The target is a protein of the 2'-5' RNA ligase superfamily, with the sequence: MSFDLSVWALPDGATGADVRAAVQRCREGRHGDRHPDPRVVGFYRAITASYPDRPAGPGTPWEVAPLHASADHVEMNLDPTCADQVLLDIERLAAEHGLMLFDAQDGSVYPPPARVGH

Its binding site combines strands, flanking helices and loops into a partly hydrophobic surface edged with acidic residues. The starting design, a 91-residue minibinder, is: GYEEKIAFLRKNIKRLKKLLPTYDFLRIRFTVFRIHDMLQKMKKEGLDKKPEYKEAKEQAMELFKIVRELKKEHMGAYFNEEGFDNFILNN

Computed backbone of the complex, before any changes:
Amino acid sequence: MSFDLSVWALPDGATGADVRAAVQRCREGRHGDRHPDPRVVGFYRAITASYPDRPAGPGTPWEVAPLHASADHVEMNLDPTCADQVLLDIERLAAEHGLMLFDAQDGSVYPPPARVGH
Amino acid sequence: GYEEKIAFLRKNIKRLKKLLPTYDFLRIRFTVFRIHDMLQKMKKEGLDKKPEYKEAKEQAMELFKIVRELKKEHMGAYFNEEGFDNFILNN
């Protein structure tokens, strides 16, 4: 089973409920923003520079390649045996690009650690 | 094989214990996922009656309950308690 994460572009101050609602709208085929959010574009370019998806390299962390990237989110399906460094890079880049991190299996949200409470 | 799977469980259980005081909740969650996924895989393979599996599962479940309380205390509304209970503790 893959470990499924996604990063989401939402307004500052968004709650876990806001992320879960955005995920639900996407699952229903509703897409909000027609213009690619620069945060999403920047994140996708940075993470795939480290872990290519077109094509995926040997030992790729991606169970599904290429990654699904849209105007407001990127989906990442991780190999459960991948190194923790992949997660650290995802979390760091999500924080750097102002994106919220969603766990698709349990529905938990990880806001950028450096910006929590700011 | 069975022995490799038990070694994987024991390694990640030890790692989870080391991660708990760091409050690195994403790494904690991934480690919980690895342990849970392996336990479910081994159960589907009929390995869940063996003593090493039972010991690992008992240790894992105790740690998962600790993780639940730490996430509840420190993540607030960002932690989905129902999701954790449904996907981790009740299966």

Binder helix 2 lays L26, F30 and F33 across a patch that includes target F3, P80 and L87, while binder R15, R27 and R34 form salt bridges with target D84. The loop after helix 3 pairs its backbone with target V109. All structures and binding outcomes here are computed by a model, not measured. Each variant is made from and compared with the reference, the best design so far.

## D37F and K71V

Combining D37F in helix 2 with K71V in helix 3 reduces predicted binding. The phenylalanine rests more fully against target M1 and P80, but the valine loses the lysine's hydrogen bond to target Y110. Either change could be responsible.

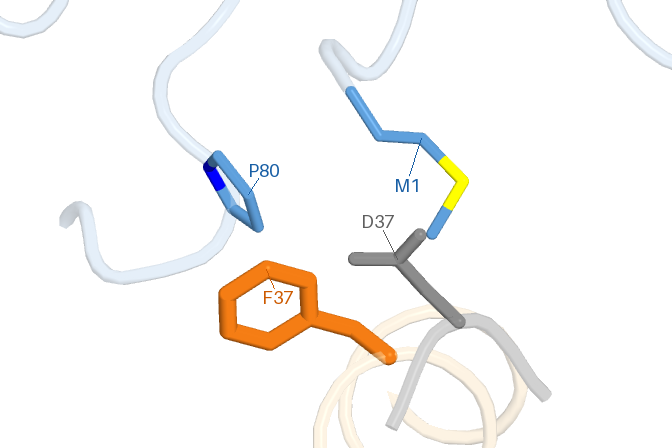
D37F beside target M1 and P80, with the old side chain gray, the new one orange and target residues blue. Throughout, dashed lines are the polar contacts of just the one model drawn; the description keeps to bonds found in a majority of the models.

## F30V

F30V, in helix 2, probably reduces predicted binding. Valine still meets target F3 and L87 but no longer reaches P80 and C82, suggesting that it underfills the patch.

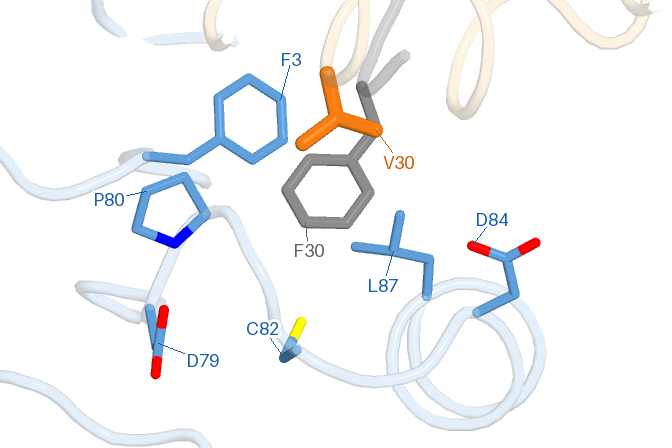
F30V among target F3, P80, C82 and L87.

## R27Q and K71Y

Predicted binding is essentially unchanged by R27Q with K71Y. In helix 2, glutamine stays against target L88 but gives up the salt bridge to D84, while the tyrosine preserves the hydrogen bond to target Y110.

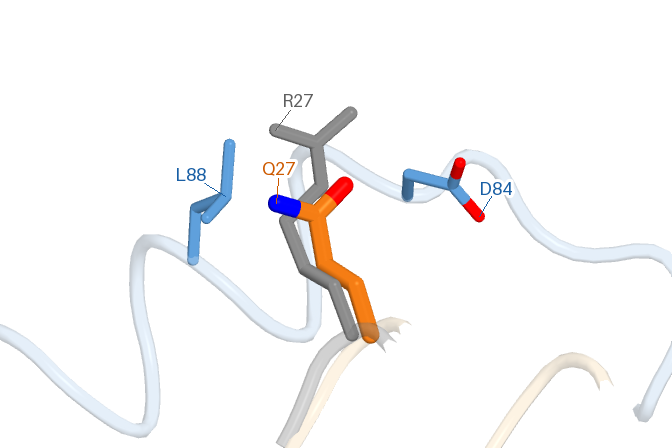
R27Q with target D84 and L88.

## F8Y

F8Y, in helix 1, improves predicted binding and is carried forward. Phenylalanine makes no consistent target contact, and tyrosine only grazes target P80, so the contacts do not explain the gain.

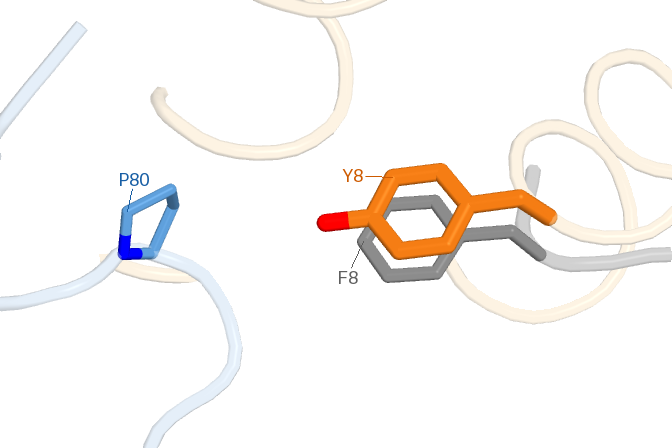
F8Y near target P80.

## F30K

With F30K, the design is less likely to bind, by the model. Lysine hydrogen-bonds to the backbone of target C82 and pairs with D84, but loses contact with P80. Binder R34 loses its own bridge to D84, so the new charge may merely displace an existing partner.

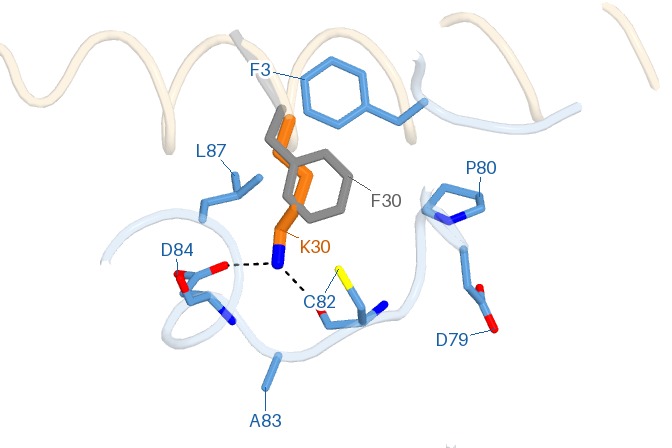
F30K with target F3, P80, C82, D84 and L87.

## F30V on the Y8 background

Applied to the reference carrying Y8, F30V greatly reduces predicted binding. Contact with target P80 and C82 again disappears, supporting the inference that this patch needs the reach of the phenyl ring.

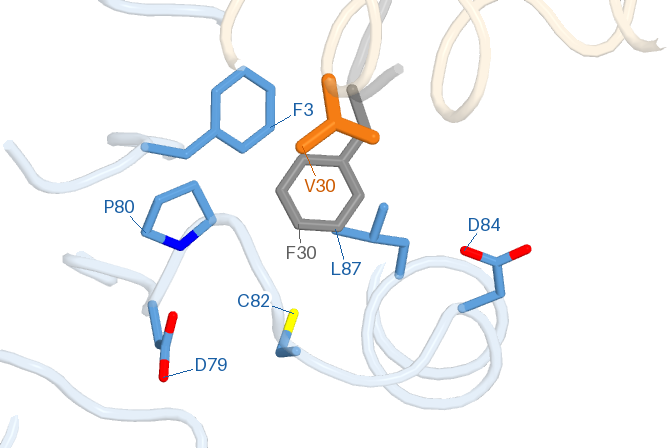
F30V beside target F3, P80, C82 and L87.

## F25L and Y78I

Predicted binding falls when F25L in helix 2 accompanies Y78I in the loop. Leucine sits more firmly on target Y110, but isoleucine loses the backbone pairing with target V109 and trades P111 for P113. A shifted loop may be the cost, although neither change is isolated.

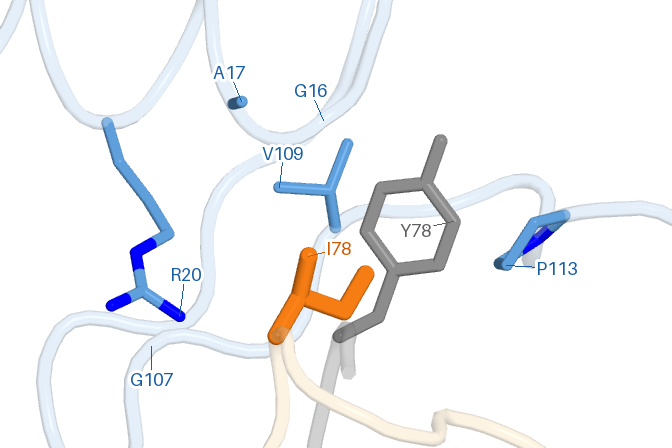
Y78I with target G16, R20, V109 and P113, the old binder laid onto the new pose.

## N80Y

The loop change N80Y reduces predicted binding. Tyrosine lies against target R20 and G107, but the hydrogen bonds to target S108 and the D106 backbone are lost. The bulky ring may fit this loop poorly.

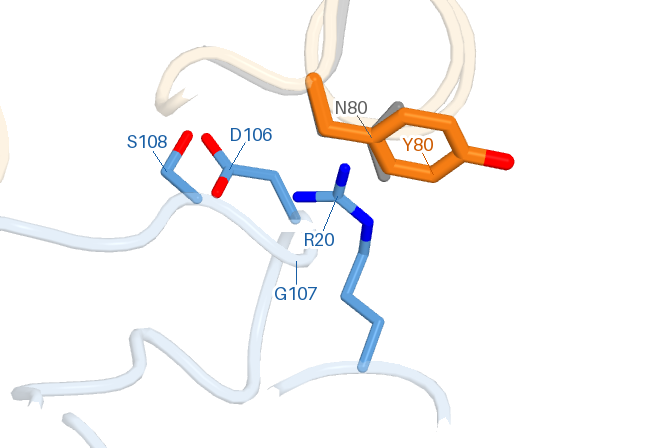
N80Y with target R20, D106, G107 and S108.

## F33M

F33M, in helix 2, makes the design far less likely to bind, by the model. Phenylalanine spans target M1, S2, F3 and P80, whereas methionine retains only F3. A flexible hydrophobic chain apparently cannot replace the broad, flat ring.

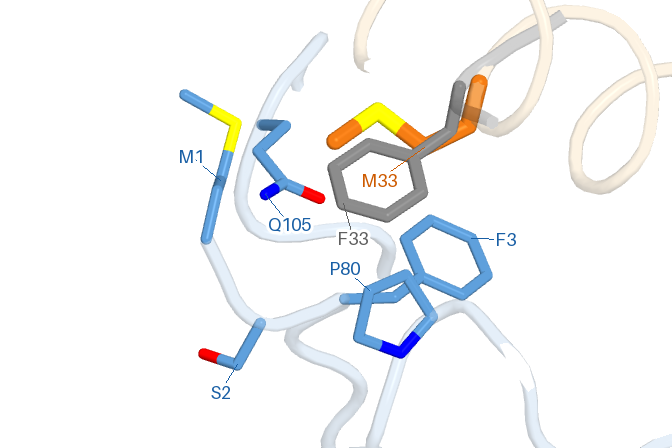
F33M with target M1, S2, F3 and P80.

## R27L and D37Y

Together, R27L and D37Y leave predicted binding about level. Leucine touches target D84 and L88 without a salt bridge, and tyrosine settles against target M1 and P80. The bridge from binder R27 again looks dispensable, though compensation by the second change is possible.

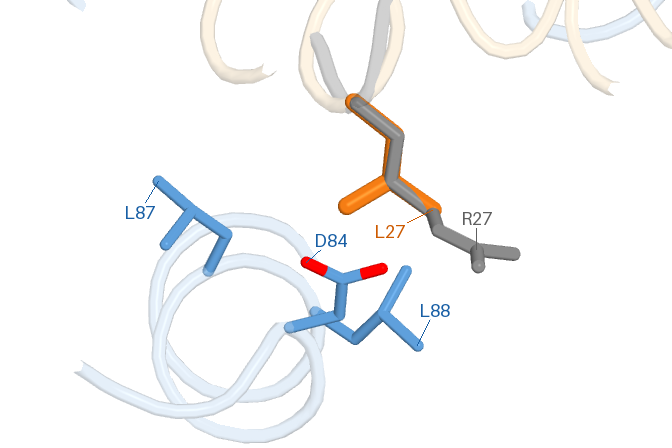
R27L with target D84, L87 and L88.

## F25V and N80E

F25V with N80E makes little difference to predicted binding. Valine gains closer contact with target Y110. Glutamate loses the hydrogen bond to target D106, but keeps the backbone bond to S108 and lies against R20, whose positive charge may suit it.

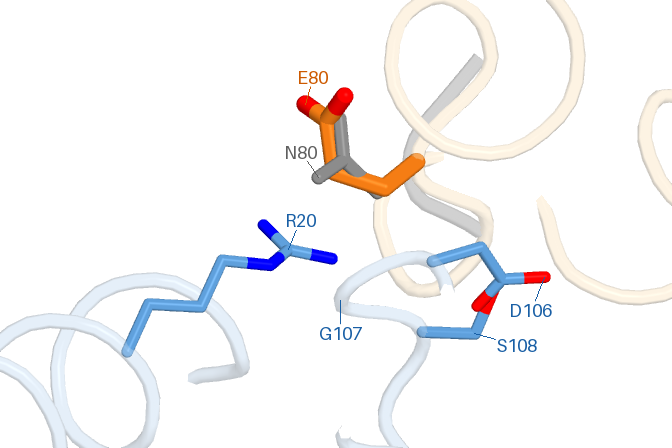
N80E with target R20, D106, G107 and S108.

## F30W

Predicted binding is reduced by F30W. Tryptophan keeps the phenylalanine's contacts and adds a hydrogen bond to target D84, yet binder R27 loses its salt bridge and binder R34 its bond to target C82. The larger ring may crowd these neighbours.

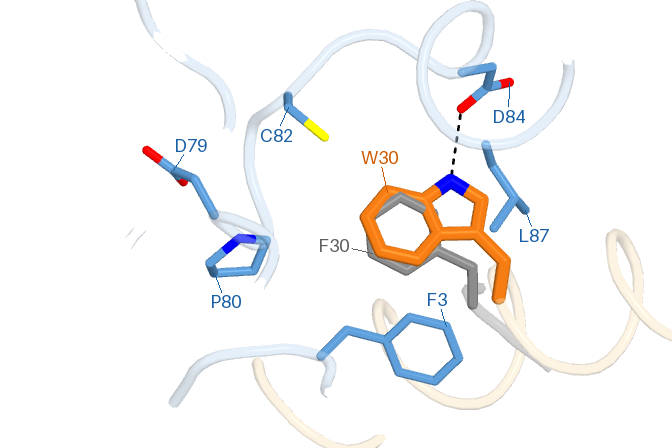
F30W among target F3, P80, C82, D84 and L87.

## K41I and A77E

K41I in helix 2 and A77E in the loop together improve predicted binding, and both enter the reference. Isoleucine drops a marginal contact with target M1. Glutamate keeps the backbone bond to target R20, and adds contact with T15 and a hydrogen bond to the G16 backbone. A carboxylate suits the exposed amides at the start of a helix, which is plausible here, but the gain belongs to the pair.

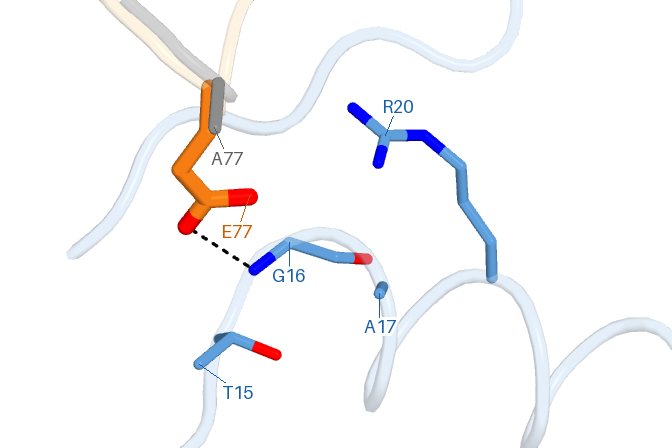
A77E with target T15, G16, A17 and R20.

## F33P and F79E

Predicted binding drops sharply with F33P and the loop change F79E. The model cannot place this variant reliably, so its contacts are unknown. Proline removes the ring covering target M1, S2, F3, P80 and Q105 and may distort helix 2. Binder F79 only skims target R20 and S108, but its replacement could also contribute.

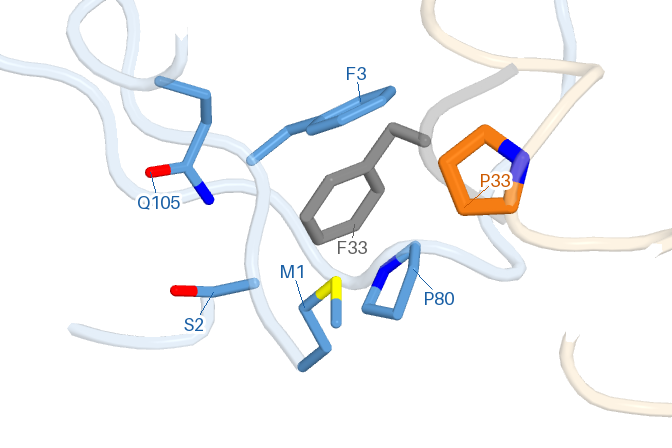
F33P with target M1, S2, F3, P80 and Q105.

## F30K on the I41 and E77 background

In the updated reference, F30K again reduces predicted binding. As before, lysine forfeits target P80 and takes up D84 while binder R34 loses that salt bridge.

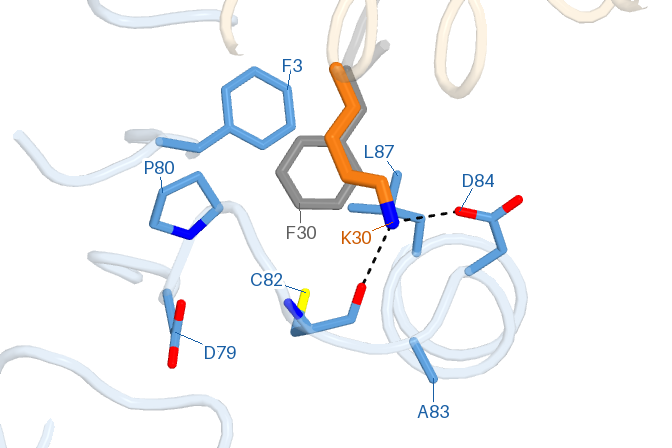
F30K beside target F3, P80, C82, D84 and L87.

## F84R

By the model, F84R in helix 4 leaves the design much less likely to bind. A faint contact with target D106 becomes a faint one with Q105, which hardly explains the loss. Hydrogen bonds from binder K71 and N80 also change, so the phenylalanine may support the binder's own structure.

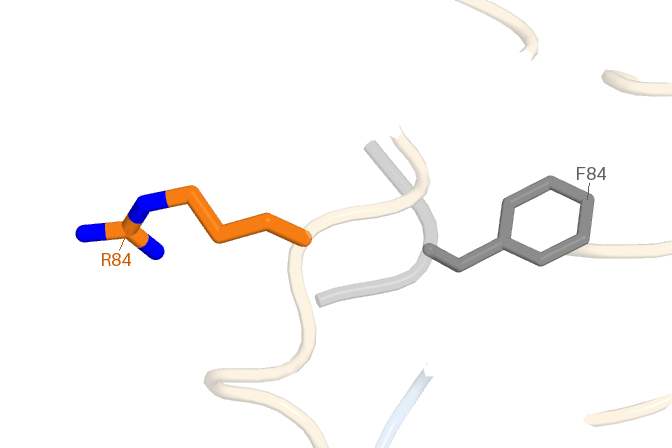
F84R, with the old binder laid onto the new pose and no target residue close enough to draw.

## R34D

R34D, in helix 2, causes a large reduction in predicted binding. Arginine bonds to the backbone of target P80 and C82 and pairs with D84, whereas aspartate merely brushes F3. It is shorter, cannot donate those hydrogen bonds and is probably repelled by target D84.

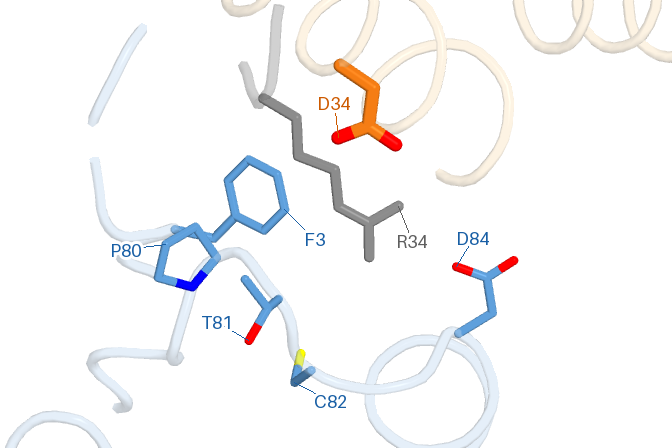
R34D with target F3, P80, C82 and D84.

## R29A

Predicted binding is improved by R29A in helix 2, which joins the reference. Alanine gives up salt bridges to target D103 and D106 and only lightly touches F3, D103 and Y110. Binder K71 now pairs with target D106, and the backbone of binder F25 bonds to target Y110. The arginine's bridges may not repay the cost of accommodating its bulk and charge.

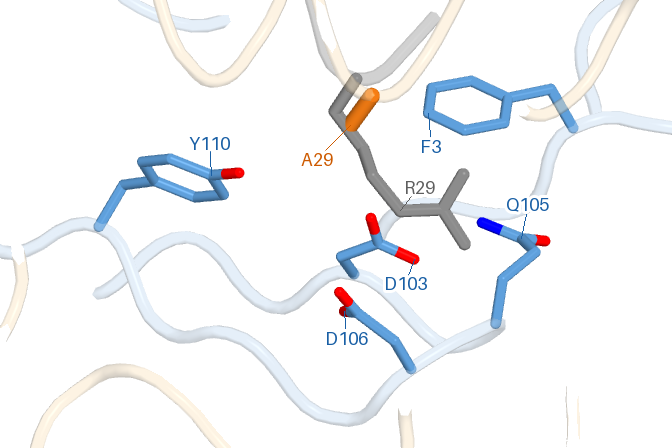
R29A with target F3, D103, D106 and Y110.

## A29R and Y78K

A29R combined with Y78K reduces predicted binding. Arginine restores the bridges to target D103 and D106, reversing a favourable change. Lysine keeps the backbone pairing with target V109 but loses the ring's packing against G16 and P111. Its own effect cannot be separated from the reversal.

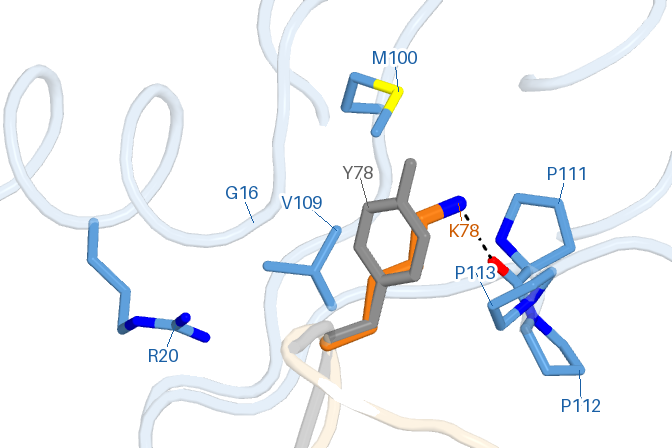
Y78K with target G16, V109, P111 and P112.

## The resulting design

The best design carries F8Y, R29A, K41I and A77E, and its predicted binding is greatly improved over the start, with a confidently modelled interface. Its sequence is: GYEEKIAYLRKNIKRLKKLLPTYDFLRIAFTVFRIHDMLQIMKKEGLDKKPEYKEAKEQAMELFKIVRELKKEHMGEYFNEEGFDNFILNN

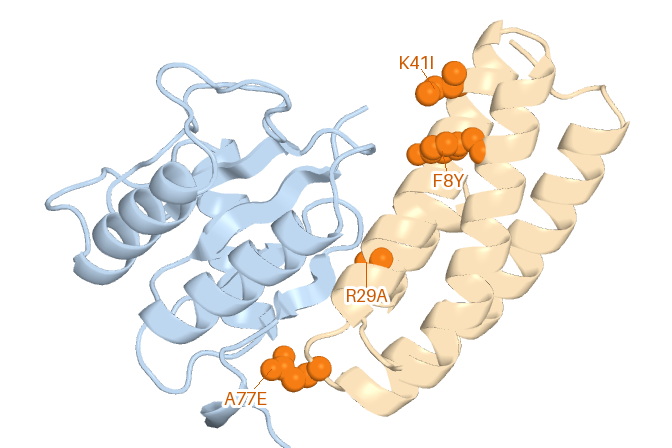
The final complex, with the target pale blue, the binder pale orange and side chains that differ from the start as orange spheres.

The predictions favour an interface built on binder helix 2. Phenylalanines at 30 and 33 cover the patch around target F3 and P80, and arginine at 34 engages target D84 and the nearby backbone. Alanine is preferred to arginine at binder position 29, while 27 appears tolerant. Binder Y8 and F84 are favoured for reasons their contacts leave unclear.

In the binder loop, paired changes tentatively support glutamate at 77, against the start of a target helix, and tyrosine at 78, along target V109. The predictions argue against smaller, charged or bulkier replacements at binder position 30, loss of the ring at 33, an acid at 34, tyrosine at 80 and arginine at 84.